# Reading the interface between a minibinder and an ABM domain-containing protein

The starting design is a 79-residue minibinder that rests three helices against a helical face of its target, an ABM domain-containing protein. None of the binders here has been made or tested, so every structure and every effect on binding is a prediction.

Target sequence: MSEIINLQATFIPNEGESFRVKLALDIAIEQVVEEAGCIQYEITEESNDKIVLTEQWASKEDLDAHSKGIAVQDLNESLSALLAEPVKLERS

Starting binder sequence: SSERFRRVYRKLKRISKDDYVIYLFLAAYKGDVSTIREIIRFYPLLRSREDELVEALKRARSLEEKADIILRFVREARQ

Predicted starting complex, target first:
């Protein structure tokens, strides 16, 4: 049985940009939930200062494919001037 | 379904590089009128036609029609 991967991605928006970050994430979520091995991909904390996306993947292989996928590419383009710091990924 | 959204989304991305169009389309797909209005108020391009756009999107019978409505309103506002 493949090991389930649990992640949290923390987004710190630039001042005034939290709504744009939220919208970009909403677009990504609609696409990512259809990807192979995606068990969970949703915003679980949201404020003007911080947005947390919680992820579960059925395998490392599925997560790796996601990280190279078009939804992540589109998301990175949308976020490219909106974040105060790089996205923080925490495995749990 | 998310599959139908993705098909129309990709078509919109090819036709328009405008994130505003994409954001409105997602909100319209979800039937989320409050988010549609919040987007219009945040990105004021269509503010004078907010109610007109909301009513047109409510009447649309397909995702393709929602996309066409949004593209038309944005194009008209930028001419």
């Amino acid at each position: 049985m493949s090991e389930i991967i649990n992640l949290q991605a923390t987004f710190i928006p630039n001042e005034g940009e939290s709504f744009r970050v939220k919208l970009a994430l909403d677009i990504a979520i609609e696409q990512v939930v259809e990807e192979a091995g995606c068990i969970q991909y949703e915003i679980t904390e949201e404020s003007n200062d911080k947005i947390v996306l919680t992820e579960q993947w059925a395998s490392k292989e599925d997560l790796d494919a996601h990280s190279k996928g078009i939804a992540v590419q589109d998301l990175n383009e949308s976020l490219s001037a909106l974040l105060a710091e790089p996205v923080k990924l925490e495995r749990s | 379904s998310s599959e139908r959204f993705r098909r129309v989304y990709r078509k919109l991305k090819r036709i328009s590089k405008d994130d505003y169009v994409i954001y409105l389309f997602l909100a319209a797909y979800k039937g989320d009128v409050s988010t549609i209005r919040e987007i219009i108020r945040f990105y004021p391009l269509l503010r004078s036609r907010e109610d007109e756009l909301v009513e047109a999107l409510k009447r649309a019978r397909s995702l393709e029609e929602k996309a066409d409505i949004i593209l038309r309103f944005v194009r008209e506002a930028r001419q």

Binder helix 1 places S2, F5, R6 and Y9 along target I27, E30, Q31 and E34, with Y9 also reaching target D74. Helix 2 sets I22, Y23 and L26 around target I27, while its Y29 hydrogen-bonds to target E30. Helix 3 brings E38, I39 and F42 against target F19, and the binder's loop residue Y43 meets target R20.

Each variant makes one edit to the best design so far and is compared with it. An edit is carried forward only if it improves predicted binding.

## Helix 2 over target L23 and I27

Does Y23->L make the binder less effective at binding the target? Yes, it is predicted to be far less effective. Binder Y23 lies against target L23 and I27, and with leucine in its place no reliable bound arrangement emerges. Hydrophobic character alone seems insufficient to replace the broad, flat ring.

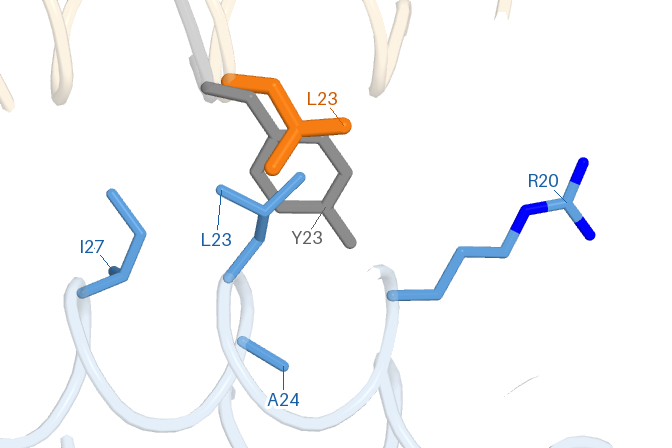
Binder Y23->L, overlaid on the earlier pose, with the old side chain in gray, the new one in orange, and target R20, L23, A24 and I27 in blue. Here and below, any dashes link polar atoms that lie close in one sampled model; only those that persist from model to model count as bonds in the text.

A quick check on Y23->A: gain, loss, or wash? A predicted loss. Alanine still touches target L23 but falls short of I27. Binder Y29 loses its hydrogen bond to target E30, and binder Y43 leaves target R20. Binder Y20 now meets target L23 and binder K30 forms a salt bridge with target E30, but these apparently do not make up the difference.

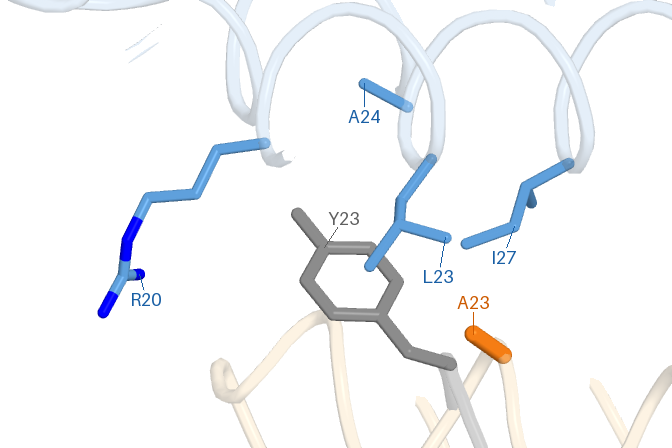
Binder Y23->A beside target R20, L23, A24 and I27.

Is binding impaired by Y23->S? Yes, it is expected to be severely impaired. The binder can no longer be placed on the target with confidence. Small, polar serine is probably a poor cover for target L23 and I27. All three replacements suggest that the ring matters, although the contacts do not explain why alanine fares better than leucine.

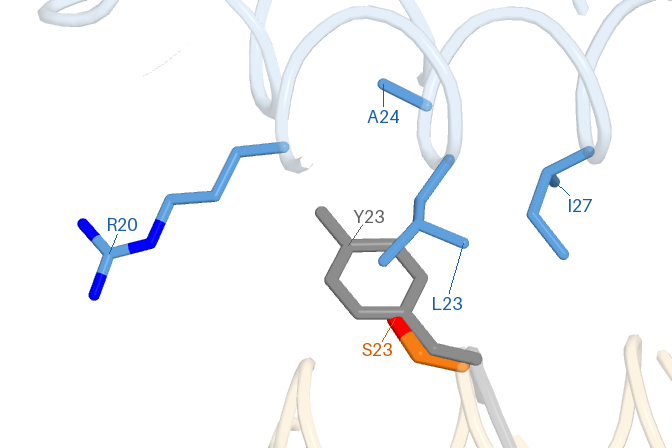
Binder Y23->S, overlaid on the earlier pose, near target R20, L23, A24 and I27.

## Helix 3 beside target F19 and R20

Should the F42->E variant bind worse than the best design so far? No, it is predicted to bind about as well. Binder F42 leans on target F19 and R20, whereas glutamate keeps only the F19 contact and, despite its charge, makes no salt bridge with R20. That target arginine trades binder Y43 for binder Y20 as a hydrogen-bonding and packing partner, which may even things out.

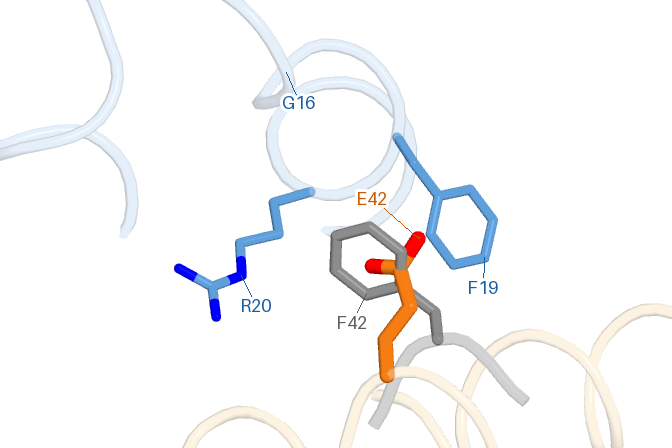
Binder F42->E with target G16, F19 and R20.

## Helices 1 and 2 around target I27

What is the verdict on L26->I? Strongly detrimental to predicted binding. Binder L26 spans target D26, I27 and E30, but the isoleucine variant has no dependable docking. The two side chains are equal in size, so shape is the likely issue: isoleucine branches closer to the backbone and is somewhat less suited to a helix.

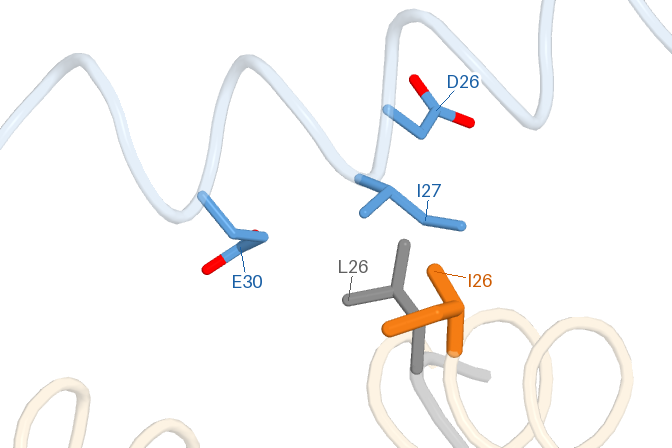
Binder L26->I with target D26, I27 and E30.

Does Y9->W sacrifice binding strength? Yes, a great deal of predicted strength is lost. Binder Y9 rests against target I27 and Q31 and hydrogen-bonds to target D74. With tryptophan, the modelled complex becomes uncertain. Its larger ring and differently placed hydrogen-bond donor may be unable to serve both roles.

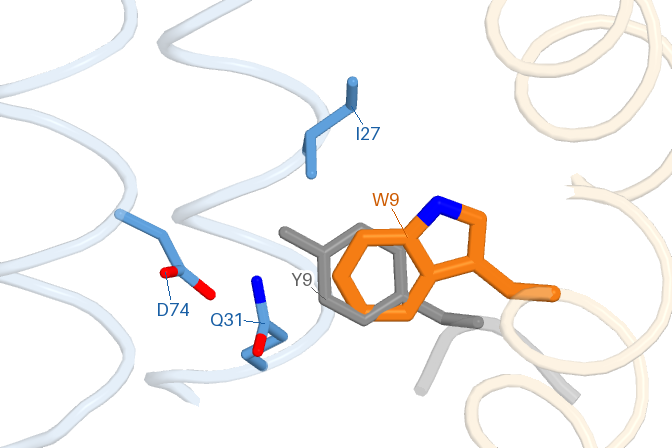
Binder Y9->W among target I27, Q31 and D74.

## Around target F19, R20 and L23

Does D19->E leave the binder less effective? No, it is computed to be about equally effective. Binder D19 only grazes target S78, while the longer glutamate forms a salt bridge with target R20. Binder K13 also pairs with target E77, but binder Y43 loses its hold on target R20. Exposed charge pairs compete with water and often add little, which may be the case here.

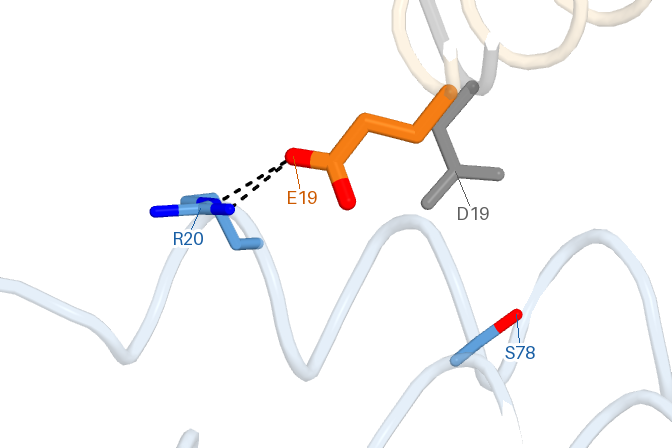
Binder D19->E with target R20 and S78.

Is I39->L a gain, a loss, or a wash? A loss in modelled binding. Binder I39 touches both target F19 and L23, whereas leucine retains only F19. Binder L26 also slips away from target E30. The shape of isoleucine appears better suited to covering this hydrophobic patch.

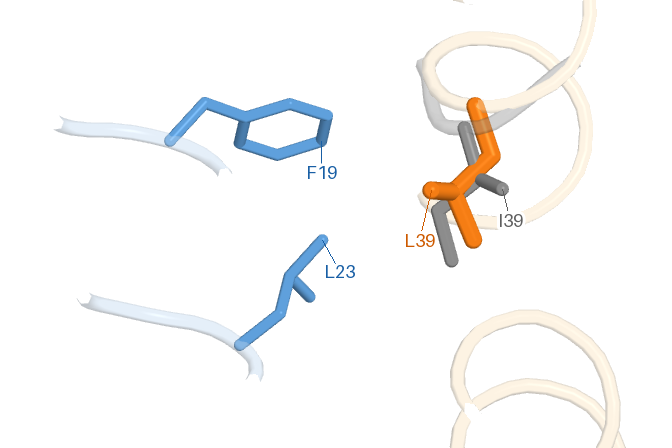
Binder I39->L beside target F19 and L23.

## The acidic surface at target E30, D74 and E77

Does K13->Y impair binding? Yes, the predicted impairment is large. Binder K13 makes only glancing contact with target D74 and E77, yet tyrosine leaves the binder without a convincing placement. Such light contacts do not explain the result, though removing a positive charge beside acidic residues and adding a bulky ring could both contribute.

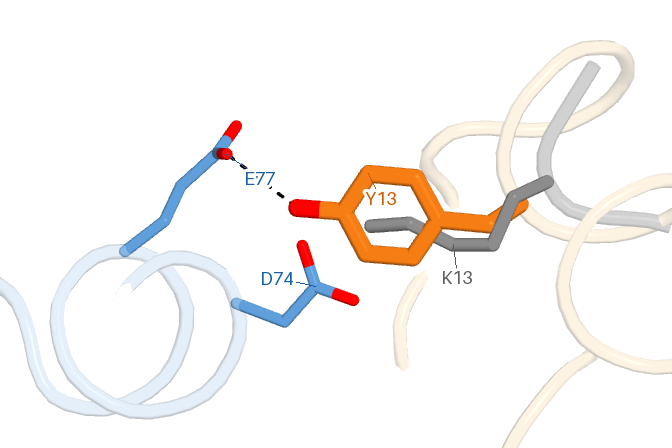
Binder K13->Y near target D74 and E77.

Would the Y29->R variant bind worse than the best design so far? Yes, it is expected to bind much worse. Binder Y29 both lies against target E30 and hydrogen-bonds to it. Arginine could in principle pair with that glutamate, but no trustworthy complex results. Opposite charge seems a poor substitute for the fit of the tyrosine.

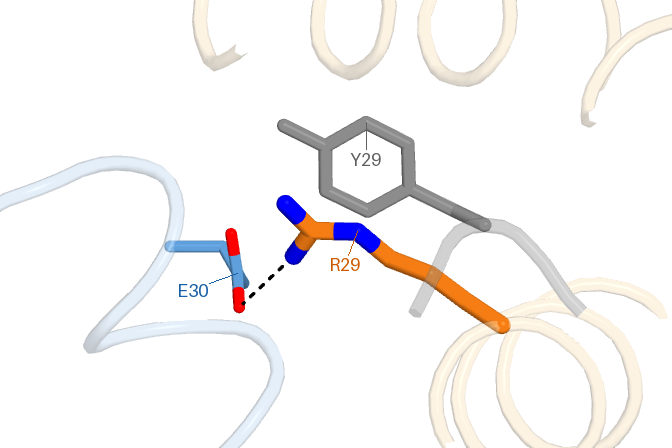
Binder Y29->R beside target E30.

And the verdict on K30->Y? Highly detrimental, by prediction. Binder K30 merely brushes target E30, but the tyrosine variant has no well-defined bound position. As at binder K13, a flexible positive side chain may suit the acidic surroundings in ways that direct contacts do not reveal.

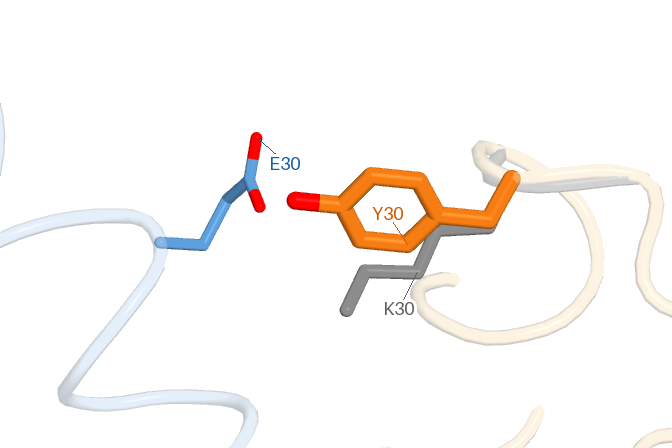
Binder K30->Y, overlaid on the earlier pose, beside target E30.

Does F5->G cost binding strength? Yes, computed strength falls sharply. The ring of binder F5 lies against target E30, and without it the docking is unreliable. Glycine removes the packing surface and also tends to loosen helices, and this variant cannot separate those effects.

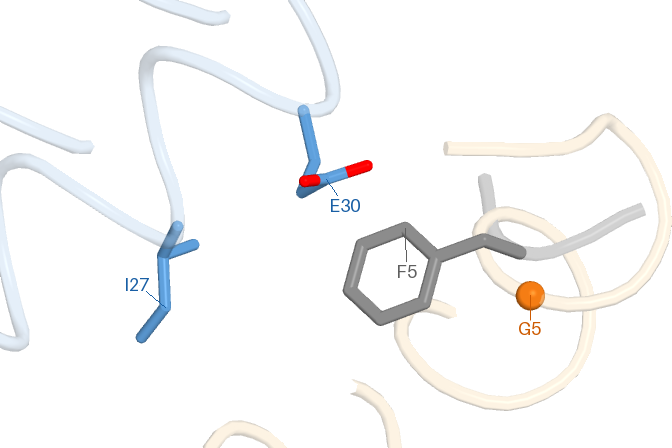
Binder F5->G with target I27 and E30.

## Helix 3 along target F19

Does E38->W render the binder less effective? Yes, it is modelled as far less effective. Binder E38 sits against target F19, and although tryptophan offers more hydrophobic surface, no credible bound arrangement is found. The large ring may crowd the site, but there are no new contacts to confirm this.

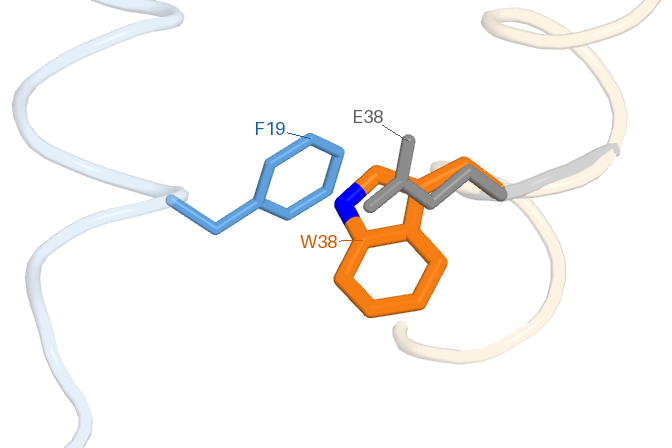
Binder E38->W, overlaid on the earlier pose, next to target F19.

Gain, loss, or wash for F42->A? A predicted wash. Alanine gives up the phenylalanine's contacts with target F19 and R20 and makes no lasting ones of its own. Binder Y43 also parts from target R20. Together with the glutamate variant, this suggests that the ring at binder position 42 contributes little. The starting design remains the best design so far.

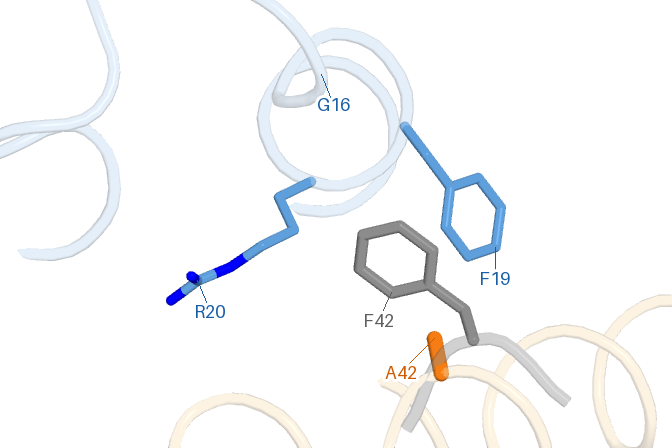
Binder F42->A with target G16, F19 and R20.

Is binding impaired by T35->L? Not at all; predicted binding is enhanced. Binder T35 scarcely reaches target L23, whereas leucine settles against both target F19 and L23. Fuller coverage of this hydrophobic patch probably outweighs the loss of the hydrogen bond from binder S2 to target E34 and of the contact between binder L26 and target E30. The edit is carried forward.

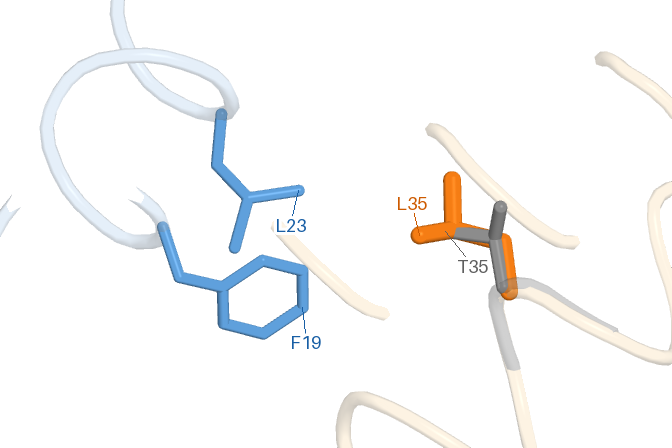
Binder T35->L beside target F19 and L23.

## Helix 1 between target I27 and D74

Should the Y9->I variant bind worse than the best design so far, which now carries L35? Yes, it is predicted to bind far worse. Isoleucine still touches target I27 but loses the tyrosine's contact with Q31 and hydrogen bond to D74. Binder S2 also lets go of target E34 and the E30 backbone, and binder Y29 loses its hydrogen bond to target E30. As with tryptophan, the likely lesson is that this position needs tyrosine's particular combination of ring and hydroxyl.

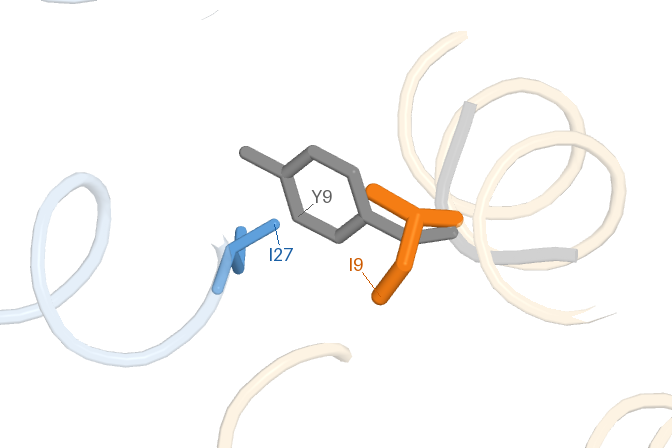
Binder Y9->I near target I27, with the old binder overlaid on the new pose.

## Helix 3 at target R20

What is the verdict on F42->D? Beneficial for predicted binding. Aspartate keeps the contact with target F19 and replaces packing against target R20 with a salt bridge. Binder Y43 leaves that arginine, as it does with glutamate or alanine here. Neither of those forms the bridge, which makes it the likely source of the gain, although both are assessed without binder L35. This edit is also carried forward.

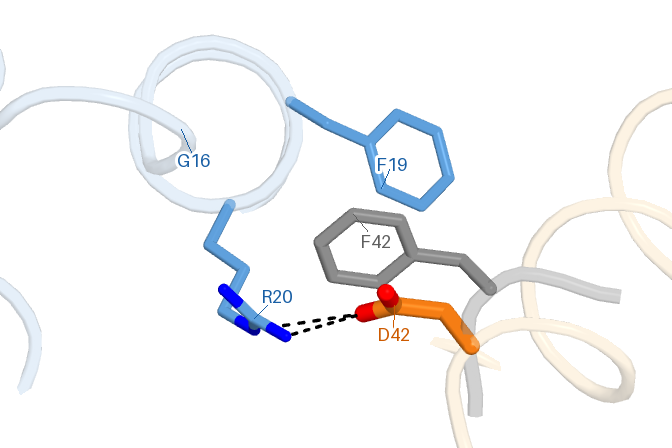
Binder F42->D with target G16, F19 and R20.

## Along the target helix from D26 to E34

Does S2->D sacrifice binding strength? Yes, it is expected to weaken binding. In the best design so far, binder S2 hydrogen-bonds to the backbone of target E30 and nestles against target E34. Aspartate loses that bond and only skims E34, plausibly because the negative charges repel. Binder R10 also loses its hydrogen bond to target Q31 and its contact with target I70.

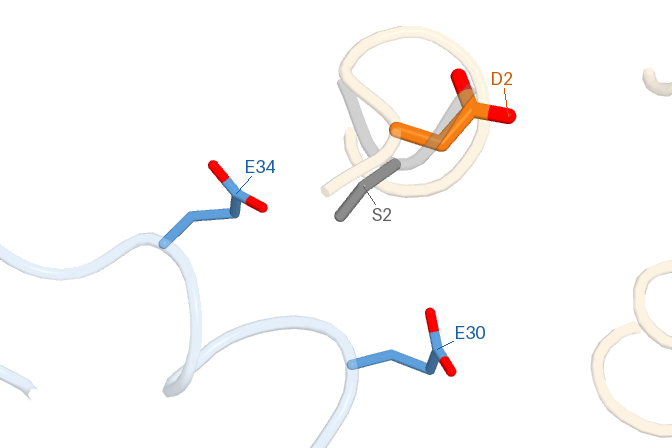
Binder S2->D beside target E30 and E34.

Does L26->T make the binder less effective? Yes, it is predicted to be much less effective. Threonine touches target D26 and I27 as leucine does, while binder R10 loses its hydrogen bond to target Q31. These contacts hardly account for so large a drop. Threonine shares isoleucine's branching next to the backbone, which may be what this helical position tolerates poorly.

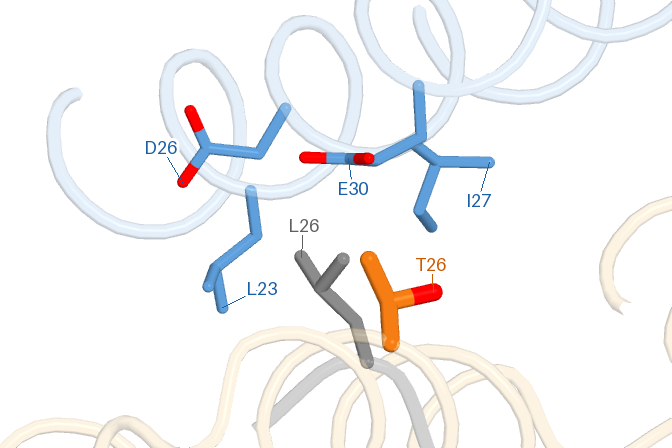
Binder L26->T with target L23, D26, I27 and E30.

## The whole interface

The best design overall carries T35->L and F42->D. It is predicted to bind far better than the starting design, and its interface is modelled with confidence.

Final binder sequence: SSERFRRVYRKLKRISKDDYVIYLFLAAYKGDVSLIREIIRDYPLLRSREDELVEALKRARSLEEKADIILRFVREARQ

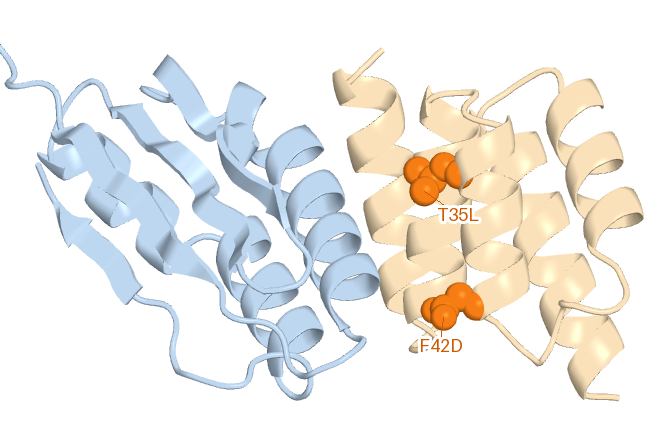
The final complex, with the target in pale blue, the binder in pale orange, and binder L35 and D42 as orange spheres.

The predictions favor a closely fitted hydrophobic cover over target F19, L23 and I27. On the binder, that means tyrosine at 23, leucine at 26, leucine at 35 and isoleucine at 39. Shape appears to matter as much as hydrophobicity, since even exchanging leucine and isoleucine at 26 or 39 lowers predicted binding. Beside this core, the predictions favor binder F5 against target E30, along with binder Y9 and Y29, which combine packing with hydrogen bonds to target D74 and E30, respectively.

At the rim, the favored binder has aspartate at 42 to pair with target R20, lysines at 13 and 30 near the target's acidic residues, and a small, neutral serine at 2. The changes to avoid, by these predictions, are bulky aromatics at binder positions 13, 30 and 38, branching next to the backbone at 26, glycine at 5, a negative charge at 2, and the loss of tyrosine at 9, 23 or 29.